The surface covered by the binder ran along an extended loop of the target, over a short helical turn, and onto a neighbouring strand and the loop leading into it. The target was a chemokine interleukin-8-like domain-containing protein from Otophysi, and the binder was a nanobody of 121 residues.

Target sequence: MSTAAAALLLFTAVFWGKTEAFSDDALDCCLSTSGQLVPRHIVVSYMVQSQDTGCSLSATVFITRKGKRLCSPPPEHKAYPWVAKLIAHLEKLQEKQHNKRQ

Starting nanobody sequence: EVQLVESGGGLVQPGGSLRLSCAASGFTFDSDTIIGWVRRAPGKGEELVAYLIGNGEITDYADSVKGRFTISADISKNTAYLQMNSLRVEDTAVYYCAKWDFPGGLVHLHWGQGTLVTVSS

Structure prediction before any mutation:
Amino acid sequence: MSTAAAALLLFTAVFWGKTEAFSDDALDCCLSTSGQLVPRHIVVSYMVQSQDTGCSLSATVFITRKGKRLCSPPPEHKAYPWVAKLIAHLEKLQEKQHNKRQ
Amino acid sequence: EVQLVESGGGLVQPGGSLRLSCAASGFTFDSDTIIGWVRRAPGKGEELVAYLIGNGEITDYADSVKGRFTISADISKNTAYLQMNSLRVEDTAVYYCAKWDFPGGLVHLHWGQGTLVTVSS
């Protein structure tokens, strides 16, 4: 392979890997958290991020009624037991809605 | 600058009533305002007692105070209130007014100085 052809192939491979990893993880991941309690009536849903989901930080992302993302500690964090309780509350609301549809 | 000034604490007998006030400045109550009361008893952690959203369209209470406490707001005075009825000895605590903000998606609480409520015979 020519020097120009080898450089082009290496560039495109790096570009594809970088683009997929950086755009998805960097835009969606919490970079820090606040341990301060979130009032339950402002949130409608949640998700958990971790290294398993492609984020460097373990956290809970609460989604507000207005679509804002709130970055809170992960549910297993023992200093913040309110996180798991809020998740349980949201799970109950989701179960209630599913039961109504049946 | 957000400032919260609590008042209305004191000594009261069991079964009695008190009304706490939280005078706010540095912001005006609007439909997104979240303000509430957190209490701390000596040697115990903090408990979110009650909060409201807006001018009180949405309210929530700890199970320990439901039916006895009422949170409300007077927007014209930029003030929130906690009406505490049927007080019990276990309600003895320092009561803090708190306002929620979410700068950059991080929860931040603004706190007042606290007002002591003592329920004792």

All structures and binding outcomes were computed, and none was measured. Residues were numbered sequentially along each chain, not by an antibody scheme. Each mutant was made from the running best, initially the starting nanobody, and compared with it; replacements were carried forward only where stated.

The first mutant, D32L, replaced a CDR1 aspartate that formed a salt bridge with target Lys66. Binding was evaluated for this replacement, which was predicted to hurt it. Leu32 only grazed the lysine, and two other contacts disappeared: the hydrogen bond from binder Asp60 to target His41, and the packing of binder Phe102 on target Lys68. A hydrocarbon side chain was probably a poor partner for this basic edge.

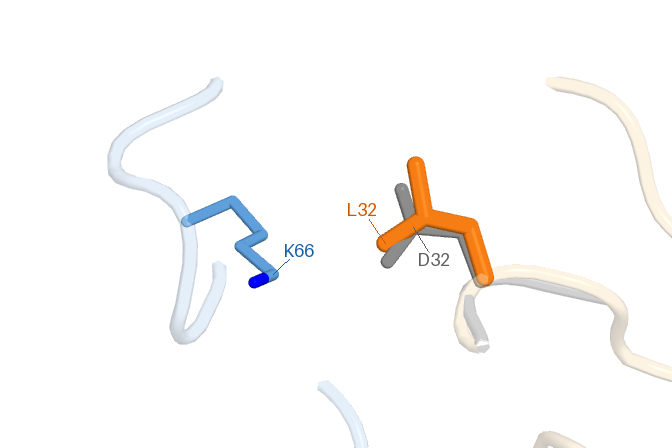
D32L beside target Lys66, with the old binder laid onto the new pose, the old side chain in gray, the new one in orange and the target in blue. Here and below, any dashes link polar atoms that lie close in one sampled model; only those that persist from model to model count as bonds in the text.

F102G/L106I altered CDR3, where Phe102 lay against target Ile42, Lys68 and Leu70, and Leu106 against target Thr33 and Ser34. With both in place, the nanobody was expected to bind far worse. Gly102 made no steady contact and Ile106 scarcely reached Ser34, although binder Val38 now met target Leu37. Removing the ring probably uncovered a hydrophobic patch, but the two effects were not separated.

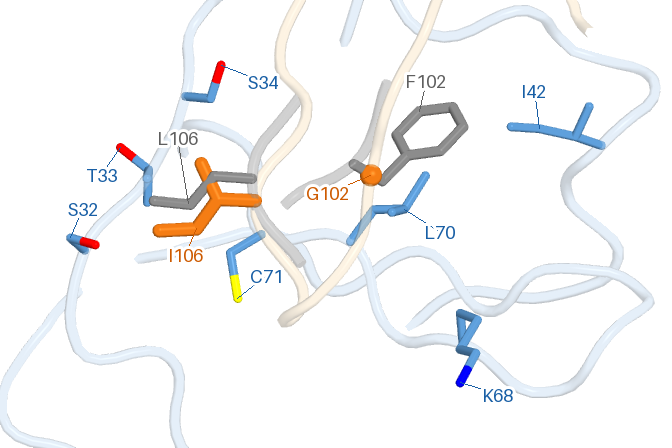
F102G/L106I with target Thr33, Ser34, Ile42, Lys68 and Leu70.

W100V/L109N replaced Trp100, which hydrogen-bonded to the backbone of target Leu37 and rested on target Pro39, and Leu109, which touched target Gln36. Predicted affinity decreased sharply. The complex could not be modelled with confidence, so any explanation was tentative, but valine lacked both the indole NH and the broad face of tryptophan.

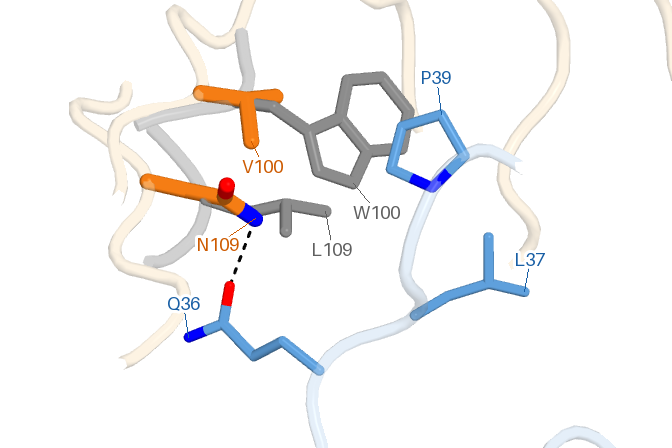
W100V/L109N with target Gln36, Leu37 and Pro39.

Y51F/T59S changed CDR2. Tyr51 packed against target Pro39 and His41 and hydrogen-bonded to His41 and to the backbone of target Arg40 and His41, whereas Thr59 only brushed His41. The computed outcome was a strongly destabilized complex. No reliable pose emerged; loss of the tyrosine hydroxyl was a plausible cause, though it was not isolated.

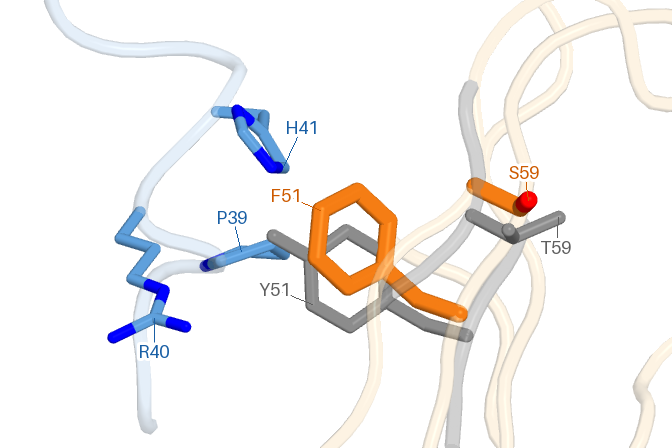
Y51F/T59S with target Pro39, Arg40 and His41.

I53L/L109I exchanged two residues for their isomers: Ile53, which touched target Ile42, and Leu109, which touched target Gln36. The pair appeared beneficial to predicted binding and was carried forward. Both residues kept their partners, and binder framework Leu48 gained packing on target Leu37 and Pro39, while binder Tyr51 lost its bond to the backbone of target Arg40. The altered branching may have let the framework settle closer to the target loop.

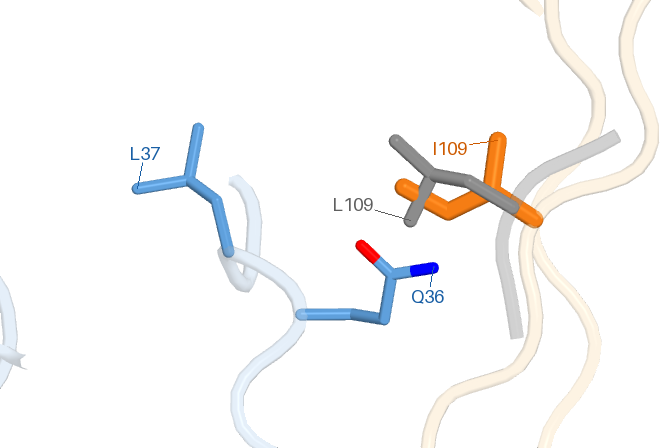
L109I with target Gln36 and Leu37.

I34W/V107K replaced Ile34, which lay on target Ile42, and Val107, which packed against target Gln36 and hydrogen-bonded through its backbone to target Ser34. On evaluation, the pair hurt computed binding badly. Trp34 covered target His41 and Ile42, and Lys107 reached target Val38 and Leu70 while bonding to target Ser72 and the backbone of Ser34 and Gln36. However, binder Gly105 lost its backbone bond with target Cys71. The added bulk may have displaced CDR3, or partly buried a charge, at a cost the new contacts did not repay.

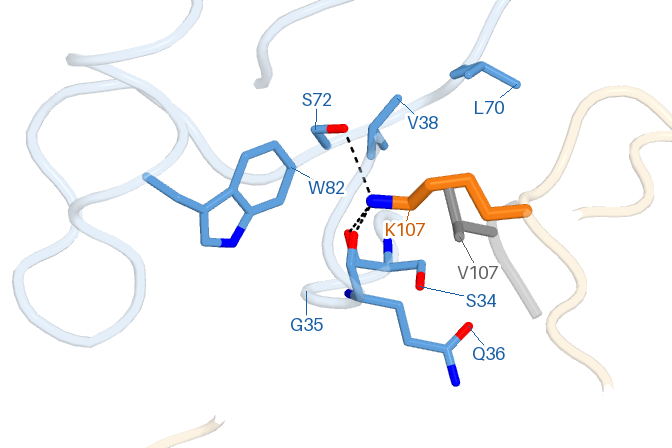
V107K with target Ser34, Gln36, Val38, Leu70 and Ser72.

D32S/F102V changed Asp32, by now only in marginal contact with target Lys66, and Phe102, still on target Ile42, Lys68 and Leu70. With these replacements, the nanobody was predicted to bind much worse. Ser32 remained marginal and Val102 retained only Leu70, suggesting that valine was too short to span the patch.

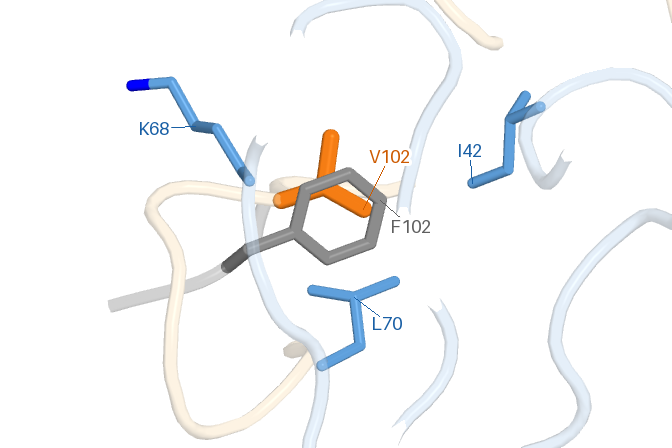
F102V with target Ile42, Lys68 and Leu70.

L106S/I109T put hydroxyl-bearing residues in place of Leu106, on target Thr33 and Ser34, and Ile109, on target Gln36. Affinity was expected to fall steeply. The nanobody could not be placed reliably, perhaps because this stretch of CDR3 needed nonpolar bulk even against polar target residues.

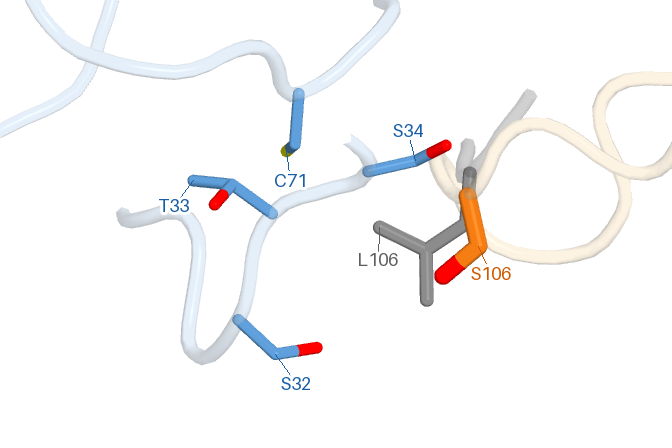
L106S laid onto the earlier design's pose, with target Ser32, Thr33, Ser34 and Cys71.

S31P/W100F replaced Ser31, which grazed target Lys66, and Trp100, the partner of target Pro39 and the Leu37 backbone. The result was a large predicted destabilization of the complex. Pro31 had no lasting contact. Phe100 packed against Leu37 and Pro39 but could not donate a side-chain hydrogen bond, and binder Leu48 lost touch with Leu37. Aromatic packing alone seemed insufficient, although proline could also have disturbed CDR1.

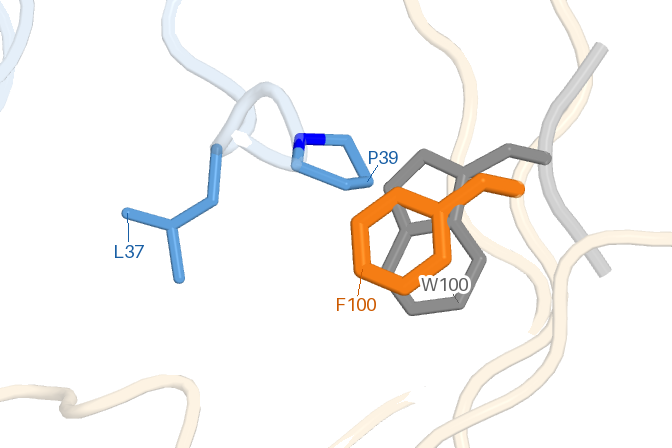
W100F with target Leu37 and Pro39.

I58Q/F102L changed Ile58, then resting on target His41 and Arg65, and Phe102, on target Ile42, Lys68 and Leu70. The pair appeared highly detrimental to modelled binding. Gln58 hardly reached either partner, and Leu102, like valine, held only Leu70. Hydrophobicity probably could not substitute for the reach of the ring, though packing was lost at both positions.

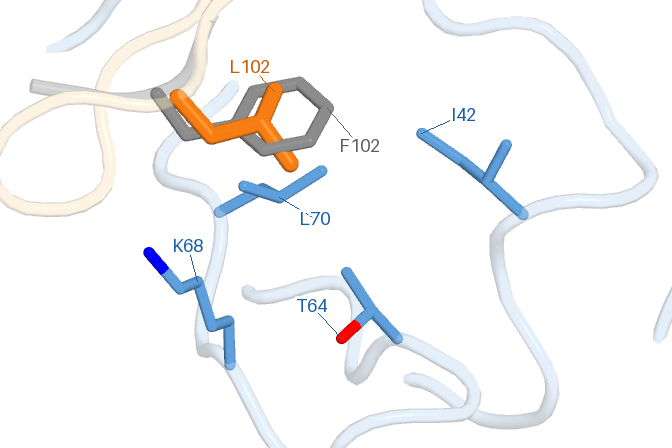
F102L with target Ile42, Thr64, Lys68 and Leu70.

F102A/L106V shortened Phe102, on that same patch, and Leu106, on target Thr33 and Ser34. When binding was computed, the pair hurt it severely. No dependable pose was obtained, a result consistent with the loss of nonpolar surface at two points of CDR3.

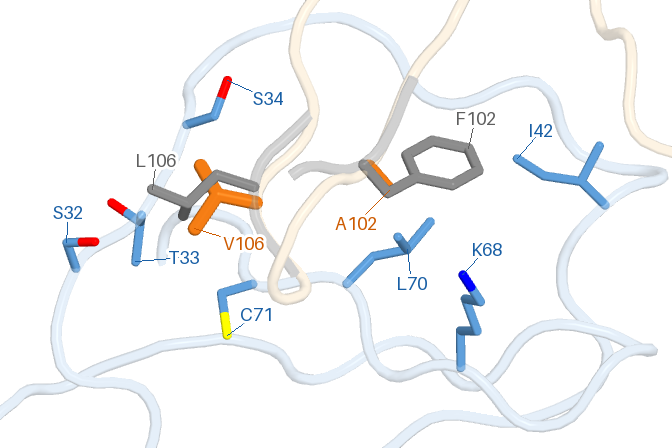
F102A/L106V with target Thr33, Ser34, Ile42, Lys68 and Leu70.

E57G/I58W replaced Glu57, which had no steady target contact, and Ile58, on target His41 and Arg65. With both in place, the nanobody was expected to bind worse. Gly57 was likewise unengaged, and Trp58 kept His41 but not Arg65. The indole may have fitted poorly between them, or glycine may have loosened CDR2.

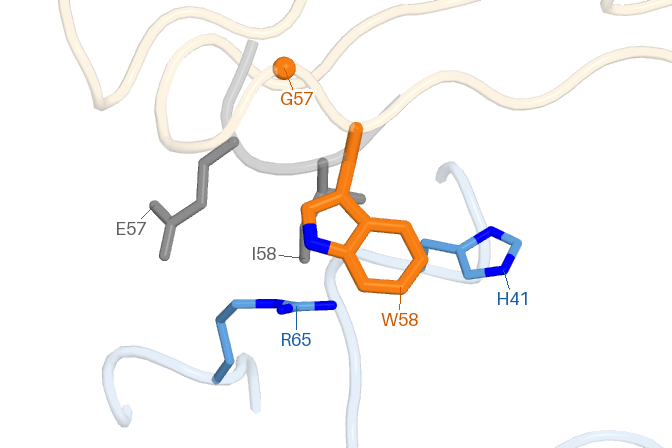
E57G/I58W with target His41 and Arg65.

V107T exchanged a methyl for a hydroxyl on Val107, which touched target Gln36 and bonded through its backbone to target Ser34. Predicted affinity increased, and this mutant became the running best. Thr107 kept both contacts, and binder Tyr51 regained its bond to the backbone of target Arg40. Threonine probably suited the polar surroundings while preserving the shape of valine, although no new local contact explained the gain.

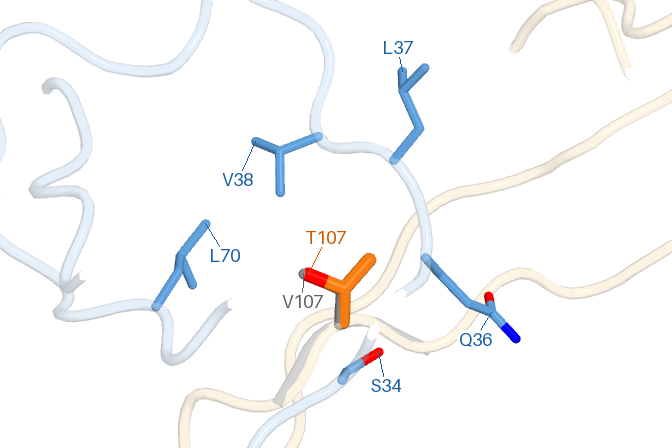
V107T with target Ser34, Gln36, Leu37, Val38 and Leu70.

W100Y/I109Y placed tyrosines at Trp100, which engaged target Leu37 and Pro39, and Ile109, which touched target Gln36. The modelled complex was greatly destabilized, and its geometry was uncertain. Tyr100 may have been unable to reproduce the hydrogen bond of tryptophan, or Tyr109 may have been too large.

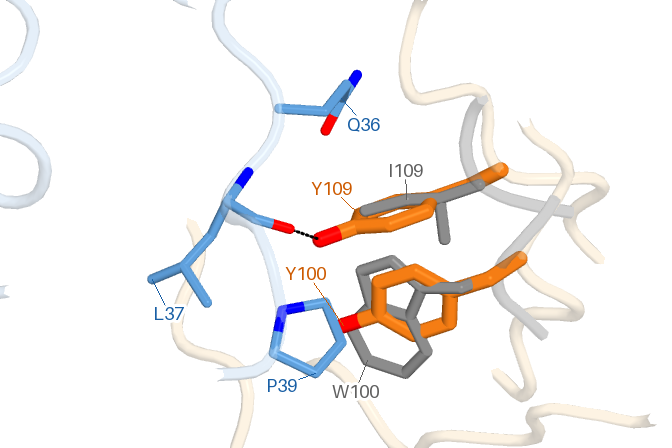
W100Y/I109Y with target Gln36, Leu37 and Pro39.

W100V/T107S reduced Trp100, on target Leu37 and Pro39, and Thr107, on target Ser34 and Gln36. The combination appeared very detrimental to predicted binding. As with the earlier Val100 mutant, no trustworthy pose resulted, which pointed to the missing tryptophan without isolating it.

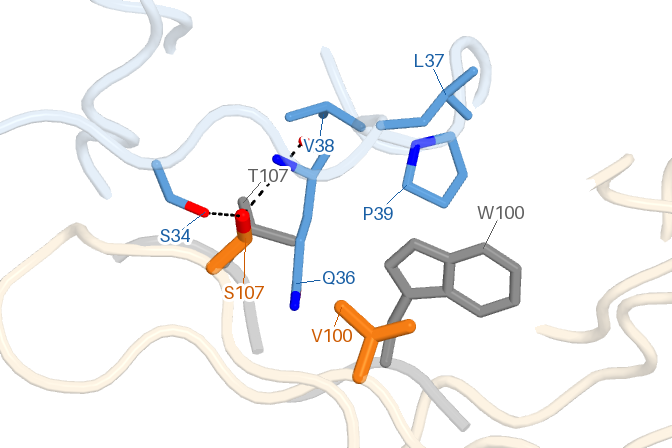
W100V/T107S with target Ser34, Gln36, Leu37 and Pro39.

Y51S/L53I replaced Tyr51, which engaged target Pro39, Arg40 and His41, and reverted Leu53, which no longer made a steady contact. On evaluation, the pair helped predicted binding, and both replacements were kept. Ser51 hydrogen-bonded to His41, and Ile53 packed against target His41 and Ile42. Binder Ile58 and Asp60 also gained packing on target Arg65 and Arg40, respectively. A smaller residue that retained a hydroxyl may have let CDR2 approach the helical turn more closely.

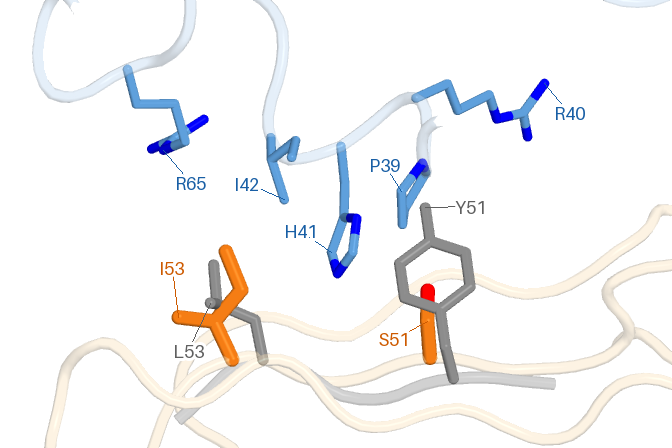
Y51S/L53I with target Pro39, Arg40, His41, Ile42 and Arg65.

G105P replaced the CDR3 glycine whose backbone hydrogen-bonded to that of target Cys71. With proline in place, the nanobody was predicted to bind worse. The bond survived and Pro105 added packing on Cys71, but binder Ile58 lost target Arg65. The local contacts did not explain the decline; the constrained backbone may have shifted the pose.

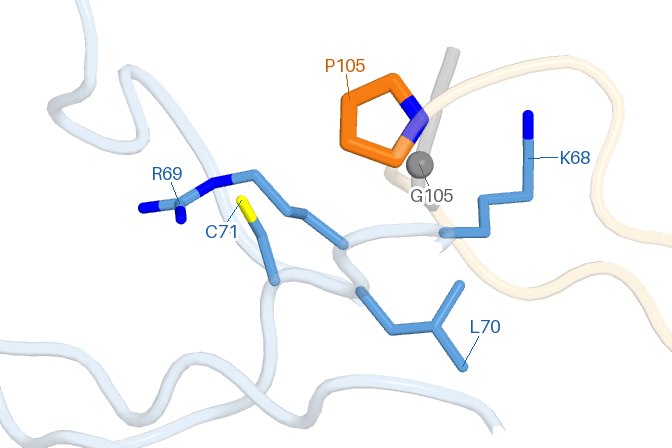
G105P with target Lys68, Arg69, Leu70 and Cys71.

I109H changed Ile109, which packed against target Gln36 and now also bonded to it through its backbone. Computed affinity decreased greatly. His109 still touched and hydrogen-bonded to Gln36, so the contacts gave little explanation, though a flat, polar ring may have fitted less well than an aliphatic side chain.

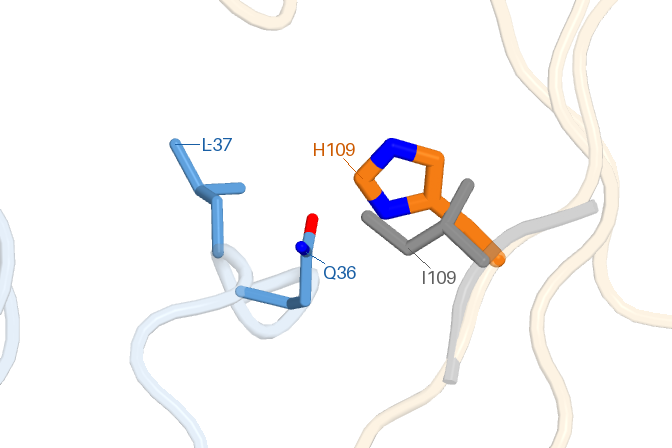
I109H with target Gln36 and Leu37.

S51I/L106W replaced Ser51, hydrogen-bonded to target His41, and Leu106, resting on target Thr33. The predicted outcome was a much less stable complex, with no well-defined pose. Isoleucine, like phenylalanine earlier, left position 51 without a hydroxyl, while Trp106 may have crowded the target loop.

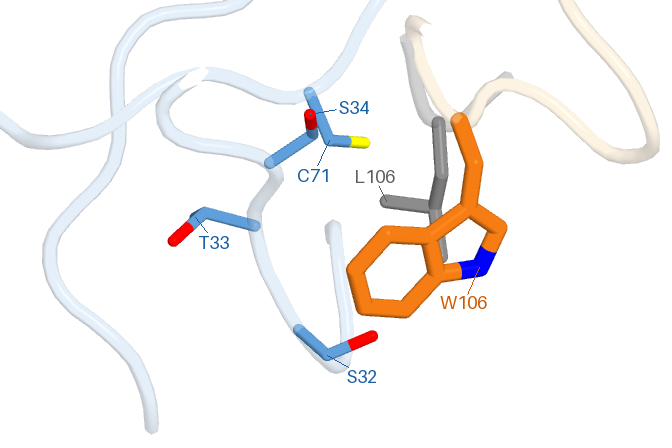
L106W with target Ser32, Thr33, Ser34 and Cys71.

The best design overall came from the Y51S/L53I mutant. Because position 53 had reverted, it differed from the start only by Y51S/V107T/L109I. It was predicted to bind far better than the starting nanobody, and its interface was modelled with confidence.

Final nanobody sequence: EVQLVESGGGLVQPGGSLRLSCAASGFTFDSDTIIGWVRRAPGKGEELVASLIGNGEITDYADSVKGRFTISADISKNTAYLQMNSLRVEDTAVYYCAKWDFPGGLTHIHWGQGTLVTVSS

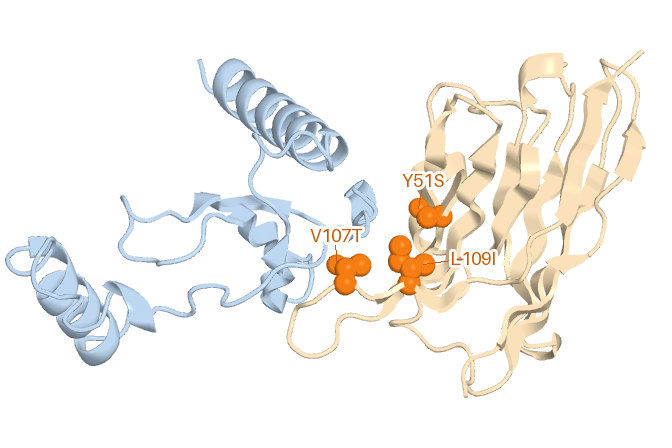
The whole final complex, with the target in pale blue, the binder in pale orange and the side chains of Y51S/V107T/L109I as orange spheres.

Taken together, the predictions favored a CDR3 with two aromatic anchors: Trp100 against target Pro39 and the Leu37 backbone, and Phe102 across target Ile42, Lys68 and Leu70. Every mutant that replaced either fared far worse, although each carried a second replacement. In the rest of that loop they favored Gly105 paired with target Cys71, Leu106 on target Thr33, a small, branched, polar Thr107 beside target Ser34 and Gln36, and an aliphatic Ile109 on Gln36.

Around the helical turn, the predictions favored a small hydroxyl-bearing residue at binder position 51 for target His41, with binder Ile34, Leu48, Ile53 and Ile58 supplying nonpolar packing. Acidic binder residues Asp32 and Asp60 complemented target Lys66 and Arg40. The predictions disfavored shrinking the aromatic anchors, removing the hydroxyl at position 51 or the charge at 32, placing proline at 105 or polar residues at 109, and introducing bulky side chains, even when these made more contacts.